Reworking an antibody Fv against a lichenan-specific phosphotransferase IIB component

The target was the IIB component of a lichenan-specific phosphotransferase enzyme, possibly one domain of a longer protein. IIB components relay a phosphate group to a sugar as it is taken up by the cell. All structures here were predicted and every verdict on binding was computed from the interfaces in them, so nothing was measured.

Target sequence: MNIMLACCAGMSTSILVNAMEKAAADQGKDYKIWADNTTAVADQLGNFDVLLLGPQVRHMQRKMTKLVDGKAPVAVIDAVAYGRADGAAVLKQAEDLVNA

The binder was an antibody Fv, with H: marking its heavy chain and L: its light chain; target residues carry no prefix. Numbering is sequential along each chain, not an antibody scheme.

Starting binder sequence: VH: EVQLVQSGAEVKKPGASVKVSCKASGYTPGLLVISWVRQAPGQRLEWMGYIVLNMPFTKYNEKFTGRVTITRDTSASTAYMELSSLRSEDTAVYYCARNTFPDPDIGSLVMEYWGQGTLVTVSS VL: DIQMTQSPSSLSASVGDRVTITCRASQDISKRLNWYQQKPGKAPKLLLYYASKLLSGVPSRFSGSGSGTDYTLTISSLQPEDFATYFCQQDYSVPQTFGGGTKVEIK

Modelled complex:
Amino acid sequence: MNIMLACCAGMSTSILVNAMEKAAADQGKDYKIWADNTTAVADQLGNFDVLLLGPQVRHMQRKMTKLVDGKAPVAVIDAVAYGRADGAAVLKQAEDLVNA
Amino acid sequence: EVQLVQSGAEVKKPGASVKVSCKASGYTPGLLVISWVRQAPGQRLEWMGYIVLNMPFTKYNEKFTGRVTITRDTSASTAYMELSSLRSEDTAVYYCARNTFPDPDIGSLVMEYWGQGTLVTVSS
Amino acid sequence: DIQMTQSPSSLSASVGDRVTITCRASQDISKRLNWYQQKPGKAPKLLLYYASKLLSGVPSRFSGSGSGTDYTLTISSLQPEDFATYFCQQDYSVPQTFGGGTKVEIK
Repeated sequence: MNIMLACCAGMSTSILVNAMEKAAADQGKDYKIWADNTTAVADQLGNFDVLLLGPQVRHMQRKMTKLVDGKAPVAVIDAVAYGRADGAAVLKQAEDLVNA
Repeated sequence: EVQLVQSGAEVKKPGASVKVSCKASGYTPGLLVISWVRQAPGQRLEWMGYIVLNMPFTKYNEKFTGRVTITRDTSASTAYMELSSLRSEDTAVYYCARNTFPDPDIGSLVMEYWGQGTLVTVSS
Repeated sequence: DIQMTQSPSSLSASVGDRVTITCRASQDISKRLNWYQQKPGKAPKLLLYYASKLLSGVPSRFSGSGSGTDYTLTISSLQPEDFATYFCQQDYSVPQTFGGGTKVEIK
């Protein structure tokens, strides 16, 4: 499963990606997880199975959903999980979206 | 109460290394993120990198790649910053800072709490 | 790396004055701009984050504004304890970078 996070390329997003990678490895799952600015989403169409938006760009959810045009689910990361860098919780959020 | 207590001032010769400690105490919810920032006399602040004390995650400013190592002792809630191959221009006050997450909707990890600073003087 | 340019580098003001300090980023940083106060021999103190959000316990005479590349710190009525150096800092991308500072001195 390929999981893209779109947000600012700041510290909090970098830490969360590392935590998600650790959680996936601990569960024996070989996921590809990466983050970039929302401006990079257009160039990544077709490369992700789910797009997760950081809370700092939640105002862009409608725009990103339209850009992705039904090719993958788009959701805002739970703000508490984001702030805690709860990699397992965010990974579960991504899995639930893909399996819905 | 959040507190960051740093090790004392150091005087070093060029080519040596220095290791500054930062002991964190007090509770804030979430990650235990410590940033390292330095300030040469009369100069701007420079961000050096961070470590997550409760996870094995570090990140460095590439300006310092090859000379800076940030480590932790999780049992002591302590971060360490080691700078090697010291030069006179490395003379500075070195700060640790605790990053916090004041607004989940904004998503910024901000340097809210600061250690007292450690003066490192590099002179021949 | 994102370069941060502050102006002025110093200013003289009297108690009660309105003080305005500007900060320009070398690229759009989407309001990911923080402001710090630093007194001689002391660590920086965070005042504002996200361009305009006051940290808890910071007096309301401090305010921030701006977007894109241009940001402003305003002290509406300067108090004796406000004579210090002020720094902006972007947290849009790693490495985080700081402005050169603005020293606010007593006139």

The site was built mainly from helical residues. M11, S12, I15, N18 and A19 formed a largely nonpolar stretch with polar edges, K22 lay farther along, and R58, A79, Y82, G83 and R84 added a second patch. Loop residues C8, A9, N37, P55, Q56 and A85 filled in around them. In the starting model, H:L31, H:Y50, H:V52 and H:F57 from the first two heavy-chain loops covered I15 and its neighbors. The third heavy-chain loop brought H:F101 to Y82 and G83, H:D105 to Q56 and R58, and H:L109 to M11 and S12. The light chain met C8, N37 and Q56 through L:R32 and L:Y92. This starting binder was the first reference.

1. The first step was the swap L:R32F, in the first light-chain loop. Relative to the reference, it was predicted to make the interaction with the target neither stronger nor weaker, and the reference stayed. L:R32 had rested against C8 and Q56, and L:F32 did the same, while L:V94 and L:Q96 newly reached M11. Phenylalanine gave up the positive charge but kept the bulk, which may be why the contact survived.

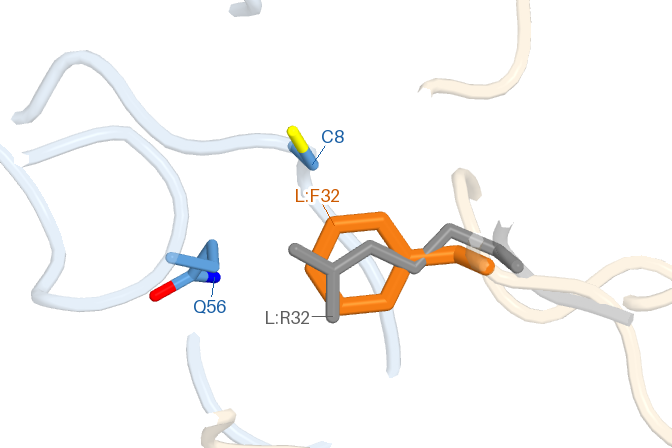
Close-up of L:R32F with target residues C8 and Q56; the old side chain is gray, the new one orange and the target's residues blue. These views use one predicted model apiece and draw its polar contacts as dashes; the text counts only contacts that most of the models share.

2. Next came L:Q96R, in the third light-chain loop. With this swap the binder was expected to bind the target much less strongly, and it was set aside. L:Q96 had made only a slight contact with M11; with L:R96 the model no longer placed the side chain reliably at all. A likely reason is that a large, charged side chain was poorly suited to a spot beside nonpolar M11.

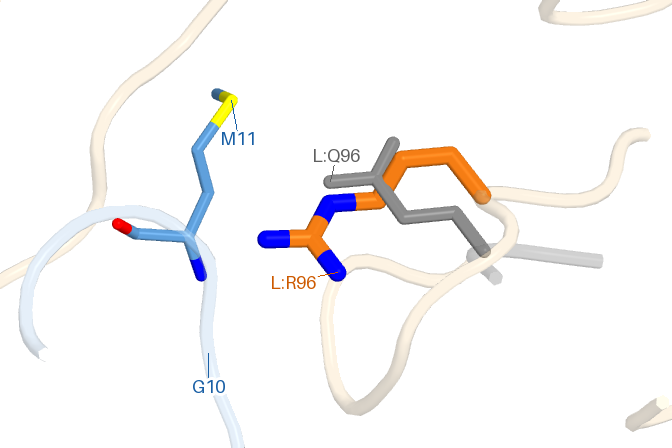
Close-up of L:Q96R with target residues G10 and M11.

3. H:D105E lengthened an acidic side chain in the third heavy-chain loop. With it, the modelled complex was expected to be about as stable as before, so the reference did not change. H:D105 had made a salt bridge with R58 and a backbone-to-backbone hydrogen bond with Q56. H:E105 kept the salt bridge, but the bond with Q56 was absent from this model. Retaining the negative charge opposite R58 probably mattered more than the added length.

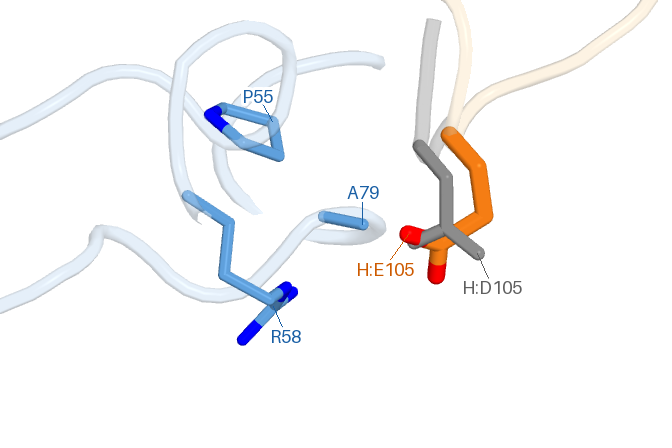
Close-up of H:D105E with target residues P55, R58 and A79.

4. H:F101M replaced an aromatic side chain in the same loop. Relative to the reference, it was predicted to make the interaction stronger, and the design carrying H:M101 became the new reference. H:F101 had sat against Y82 and G83, and H:M101 held both contacts; L:R32 lost its contact with Q56. Both side chains are nonpolar, which fits the preserved contact, but the contacts alone do not explain the gain.

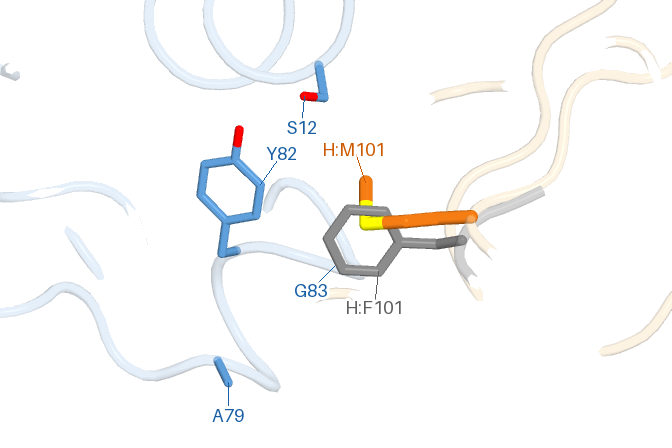
Close-up of H:F101M with target residues S12, A79, Y82 and G83.

5. H:D105E was tried again, now beside H:M101. The edited binder was predicted to bind just about as strongly as the reference, which was kept. This time H:E105 preserved both the salt bridge with R58 and the backbone pairing with Q56. The charge was again unchanged, which probably accounts for the tie.

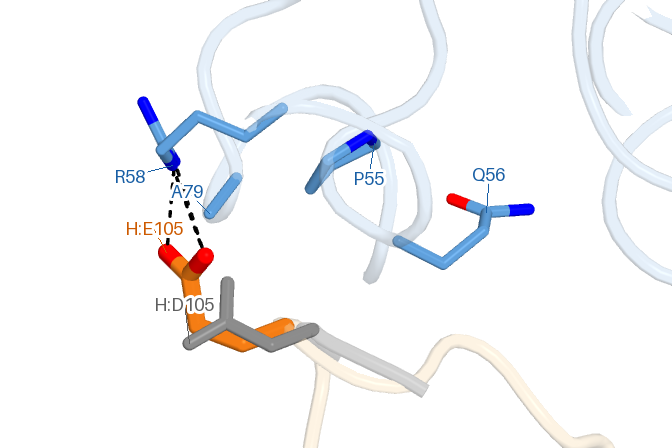
Close-up of H:D105E with target residues P55, Q56, R58 and A79.

6. Three swaps were made together: H:L31I in the first heavy-chain loop, H:D105E once more, and L:S30Y in the first light-chain loop. With all three, the complex was predicted to be more stable, and the triple variant became the reference. H:L31 had lain on I15, R84 and A85; H:I31 held those and added G83. H:E105 kept its bonds with Q56 and R58. L:S30 had made no lasting contact, whereas L:Y30 lightly touched N37. H:D105E had made no clear difference alone, so the gain may have come from the other two swaps or from the combination, but nothing here separates them.

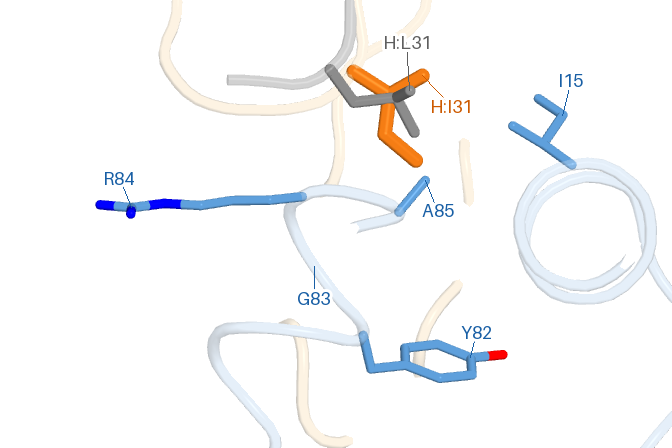
Close-up of H:L31I with target residues I15, Y82, G83, R84 and A85.

7. H:F57L changed the second heavy-chain loop. Relative to the reference, it was predicted to make the interaction much weaker, and it was dropped. H:F57 had covered N18, A19 and K22; H:L57 held N18, picked up I15 and lost the other two. H:P56 also came away from K22, and H:I31 from G83 and R84. Leucine is nonpolar but smaller and not aromatic, so it probably could not cover the same surface.

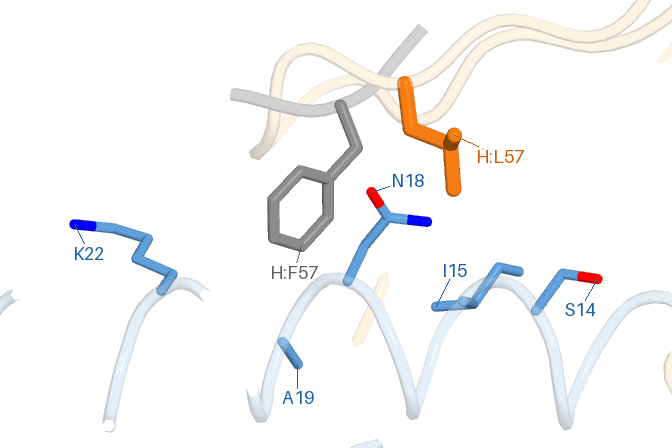
Close-up of H:F57L with target residues S14, I15, N18, A19 and K22.

8. H:N99H put a larger ring in the third heavy-chain loop. The binder with this swap was predicted to bind the target about as strongly, and the reference stood. H:N99 had only grazed M11, while H:H99 rested against it more fully. The extra contact, likely a result of the bigger side chain, brought no clear predicted benefit.

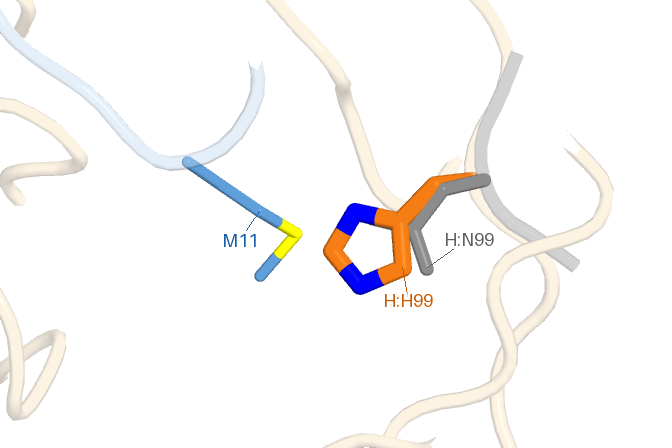
Close-up of H:N99H with target residue M11.

9. This step combined H:I31L, H:P104R and L:R32K. The resulting complex was predicted to be about as stable as before, and none of the three was carried forward. H:L31 kept I15, R84 and A85 but lost G83. H:P104 had lightly touched P55, A79 and Y82, and H:R104 settled on A79 alone. L:K32 kept the slight contacts of L:R32 with C8, A9 and Q56, as might be expected when one long, positive side chain replaces another. H:F57 lost K22. Any opposing effects within the trio remain hidden.

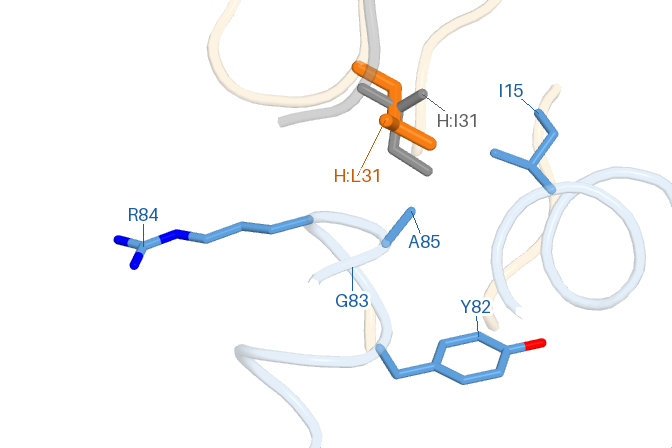
Close-up of H:I31L with target residues I15, Y82, G83, R84 and A85.

10. H:S35D, H:M55L and H:F57E were introduced together. Relative to the reference, the trio was predicted to make the interaction much weaker, and it was rejected. H:S35 had lightly touched M11, H:M55 had covered A85, and H:F57 had covered N18, A19 and K22; none of the replacements had a reliable placement. Two new negative charges in largely nonpolar surroundings are a plausible cause, though the swaps cannot be judged separately.

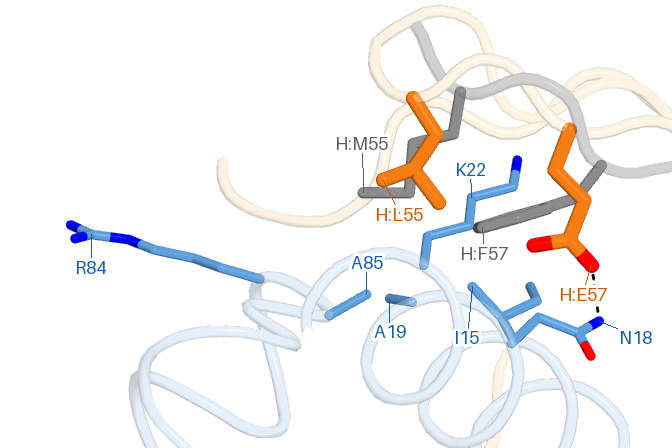
Close-up of H:F57E and H:M55L with target residues I15, N18, A19, K22, R84 and A85.

11. L:Q96R returned, this time in the improved background. The edited binder was again expected to bind much less strongly, and the reference was retained. The slight contact of L:Q96 with M11 gave way to an arginine the model could not place dependably. As before, its charge and size probably did not suit this spot.

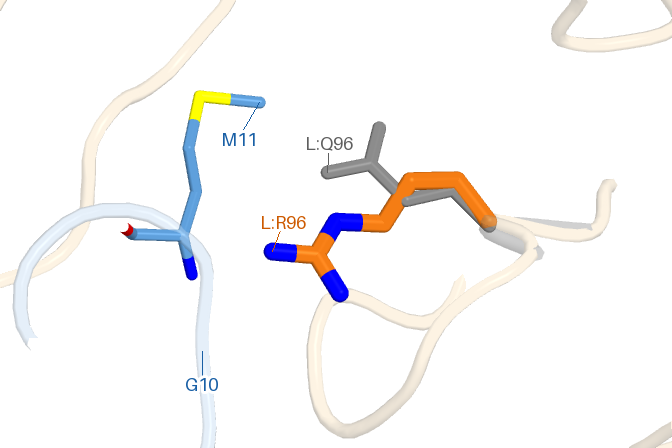
Close-up of L:Q96R, laid onto the earlier design's pose, with target residues G10 and M11.

12. L:P95L altered the neighboring position in the third light-chain loop. With it, the complex was predicted to be more stable, and this design became the reference. Neither L:P95 nor L:L95 made a lasting contact with the target. Nearby, L:R32 settled on C8 and L:V94 on G10, while L:Y92 left A9. The swap may have acted indirectly through the loop, but the contacts do not settle the matter.

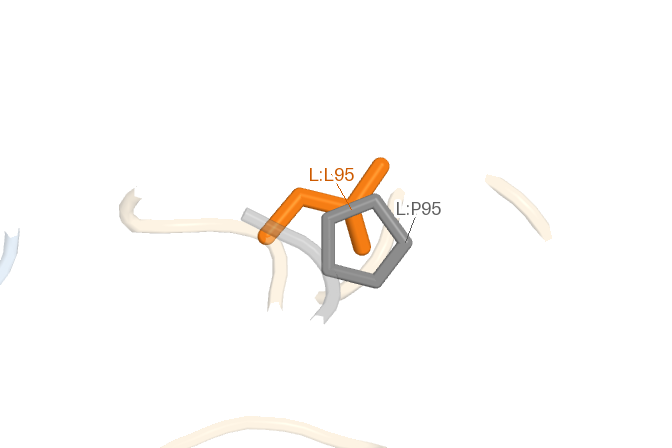
Close-up of L:P95L, with no target residue close enough to be drawn.

13. H:K59R exchanged one positive side chain for another in the second heavy-chain loop. Relative to the reference, it was predicted to leave the interaction neither clearly stronger nor weaker, so the reference held. H:K59 had brushed S14 and N18; H:R59 brushed only S14, and H:M101 gained contact with Y82. The unchanged charge and light contact are consistent with the tie.

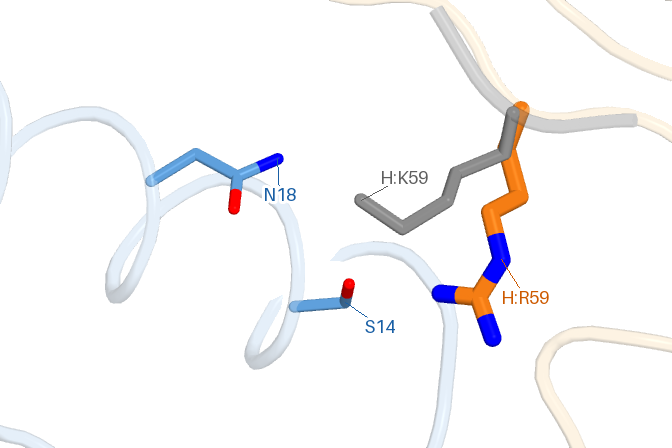
Close-up of H:K59R with target residues S14 and N18.

14. H:F57L came back with H:L109S and L:Y30A. A binder with these three swaps was predicted to bind much less strongly, and it was discarded. H:L57 kept N18 but lost A19 and K22. H:S109 only skimmed M11 and S12, where H:L109 had sat firmly. L:A30 kept a slight contact with C8 but lost those with N37 and T39. All three side chains became smaller, which probably reduced coverage; H:F57L had been harmful alone, but the shares of the other two are unknown.

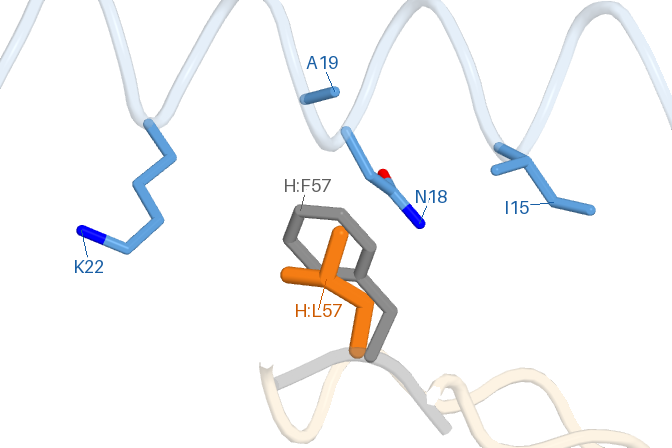
Close-up of H:F57L with target residues I15, N18, A19 and K22.

15. H:Y50V trimmed an aromatic side chain in the second heavy-chain loop. With it, the complex was predicted to be about as stable as before, and the reference remained. H:Y50 had covered M11 and I15, while H:V50 kept only M11. H:F57 moved onto S14 and I15 but left A19, and H:I31 lost R84. Valine is still nonpolar, and the shift of H:F57 may have made up for its smaller size.

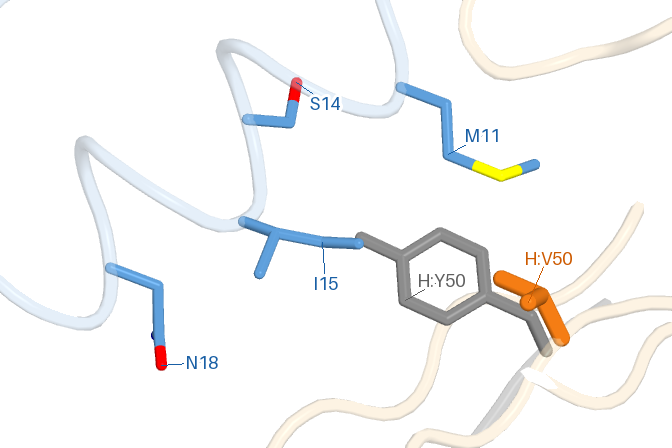
Close-up of H:Y50V with target residues M11, S14, I15 and N18.

16. L:R32V revisited the first light-chain loop. Relative to the reference, it was predicted to make the interaction weaker, and it was not adopted. The side chain of L:R32 had hydrogen-bonded to the backbone of C8 and rested on C8 and A9; L:V32 touched C8 and Q56 without that bond. The bonds from H:E105 to the Q56 backbone and from L:Y92 to N37 also disappeared, despite new contacts from H:Y50 to S14 and H:N99 to M11. Valine has neither the charge of arginine or lysine nor the bulk of phenylalanine, which may explain why only it did worse here.

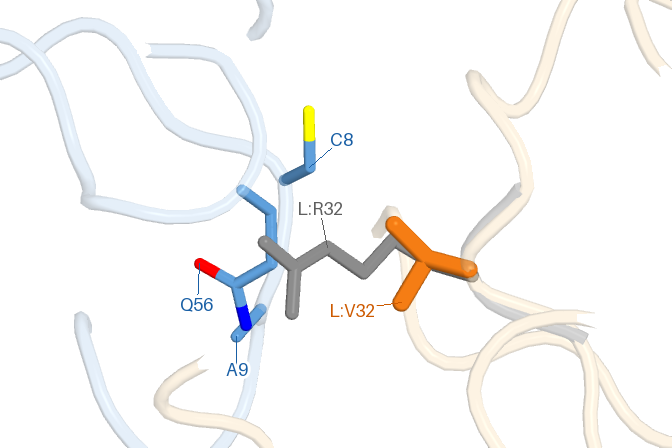
Close-up of L:R32V, with the old binder laid onto the new pose, and target residues C8, A9 and Q56.

The overall best was the design from step 12, predicted to bind far better than the starting binder. It carried H:L31I, H:F101M, H:D105E, L:S30Y and L:P95L.

Final binder sequence: VH: EVQLVQSGAEVKKPGASVKVSCKASGYTPGILVISWVRQAPGQRLEWMGYIVLNMPFTKYNEKFTGRVTITRDTSASTAYMELSSLRSEDTAVYYCARNTMPDPEIGSLVMEYWGQGTLVTVSS VL: DIQMTQSPSSLSASVGDRVTITCRASQDIYKRLNWYQQKPGKAPKLLLYYASKLLSGVPSRFSGSGSGTDYTLTISSLQPEDFATYFCQQDYSVLQTFGGGTKVEIK

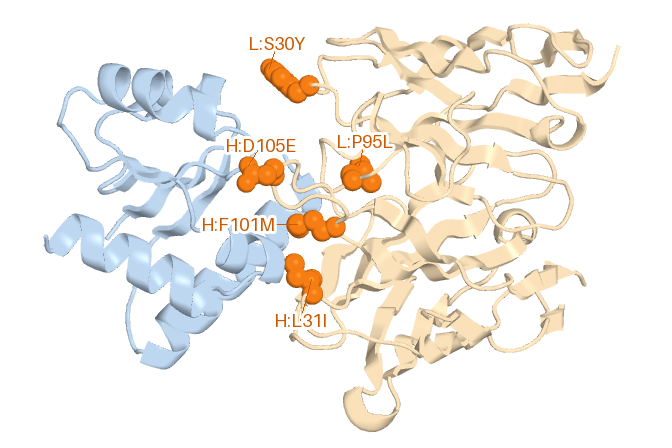
The whole final complex, with the target pale blue, the binder pale orange and the side chains that differ from the start shown as orange spheres.

The predictions favor a binder that covers the nonpolar helix surface and anchors its edges with a few polar bonds. H:57 was the clearest requirement: phenylalanine over N18, A19 and K22, since leucine alone was costly and glutamate failed in a group. Nearby, H:50 needed a nonpolar contact with M11 but tolerated tyrosine or valine. H:31 accepted leucine or isoleucine against I15 and A85, with no proven preference. At H:101, methionine was favored over phenylalanine beside Y82 and G83. H:105 called for an acid facing R58, and aspartate and glutamate performed alike.

On the light chain, L:32 favored a long or bulky side chain near C8; arginine, lysine and phenylalanine were all tolerated, lysine only as part of a group, while valine was worse. L:95 favored leucine over proline for reasons the contacts leave open. Arginine at L:96 is best avoided, having failed in two backgrounds. Negative charge at H:35 or H:57 and a small polar residue at H:109 also look risky, but those swaps were tested only in groups.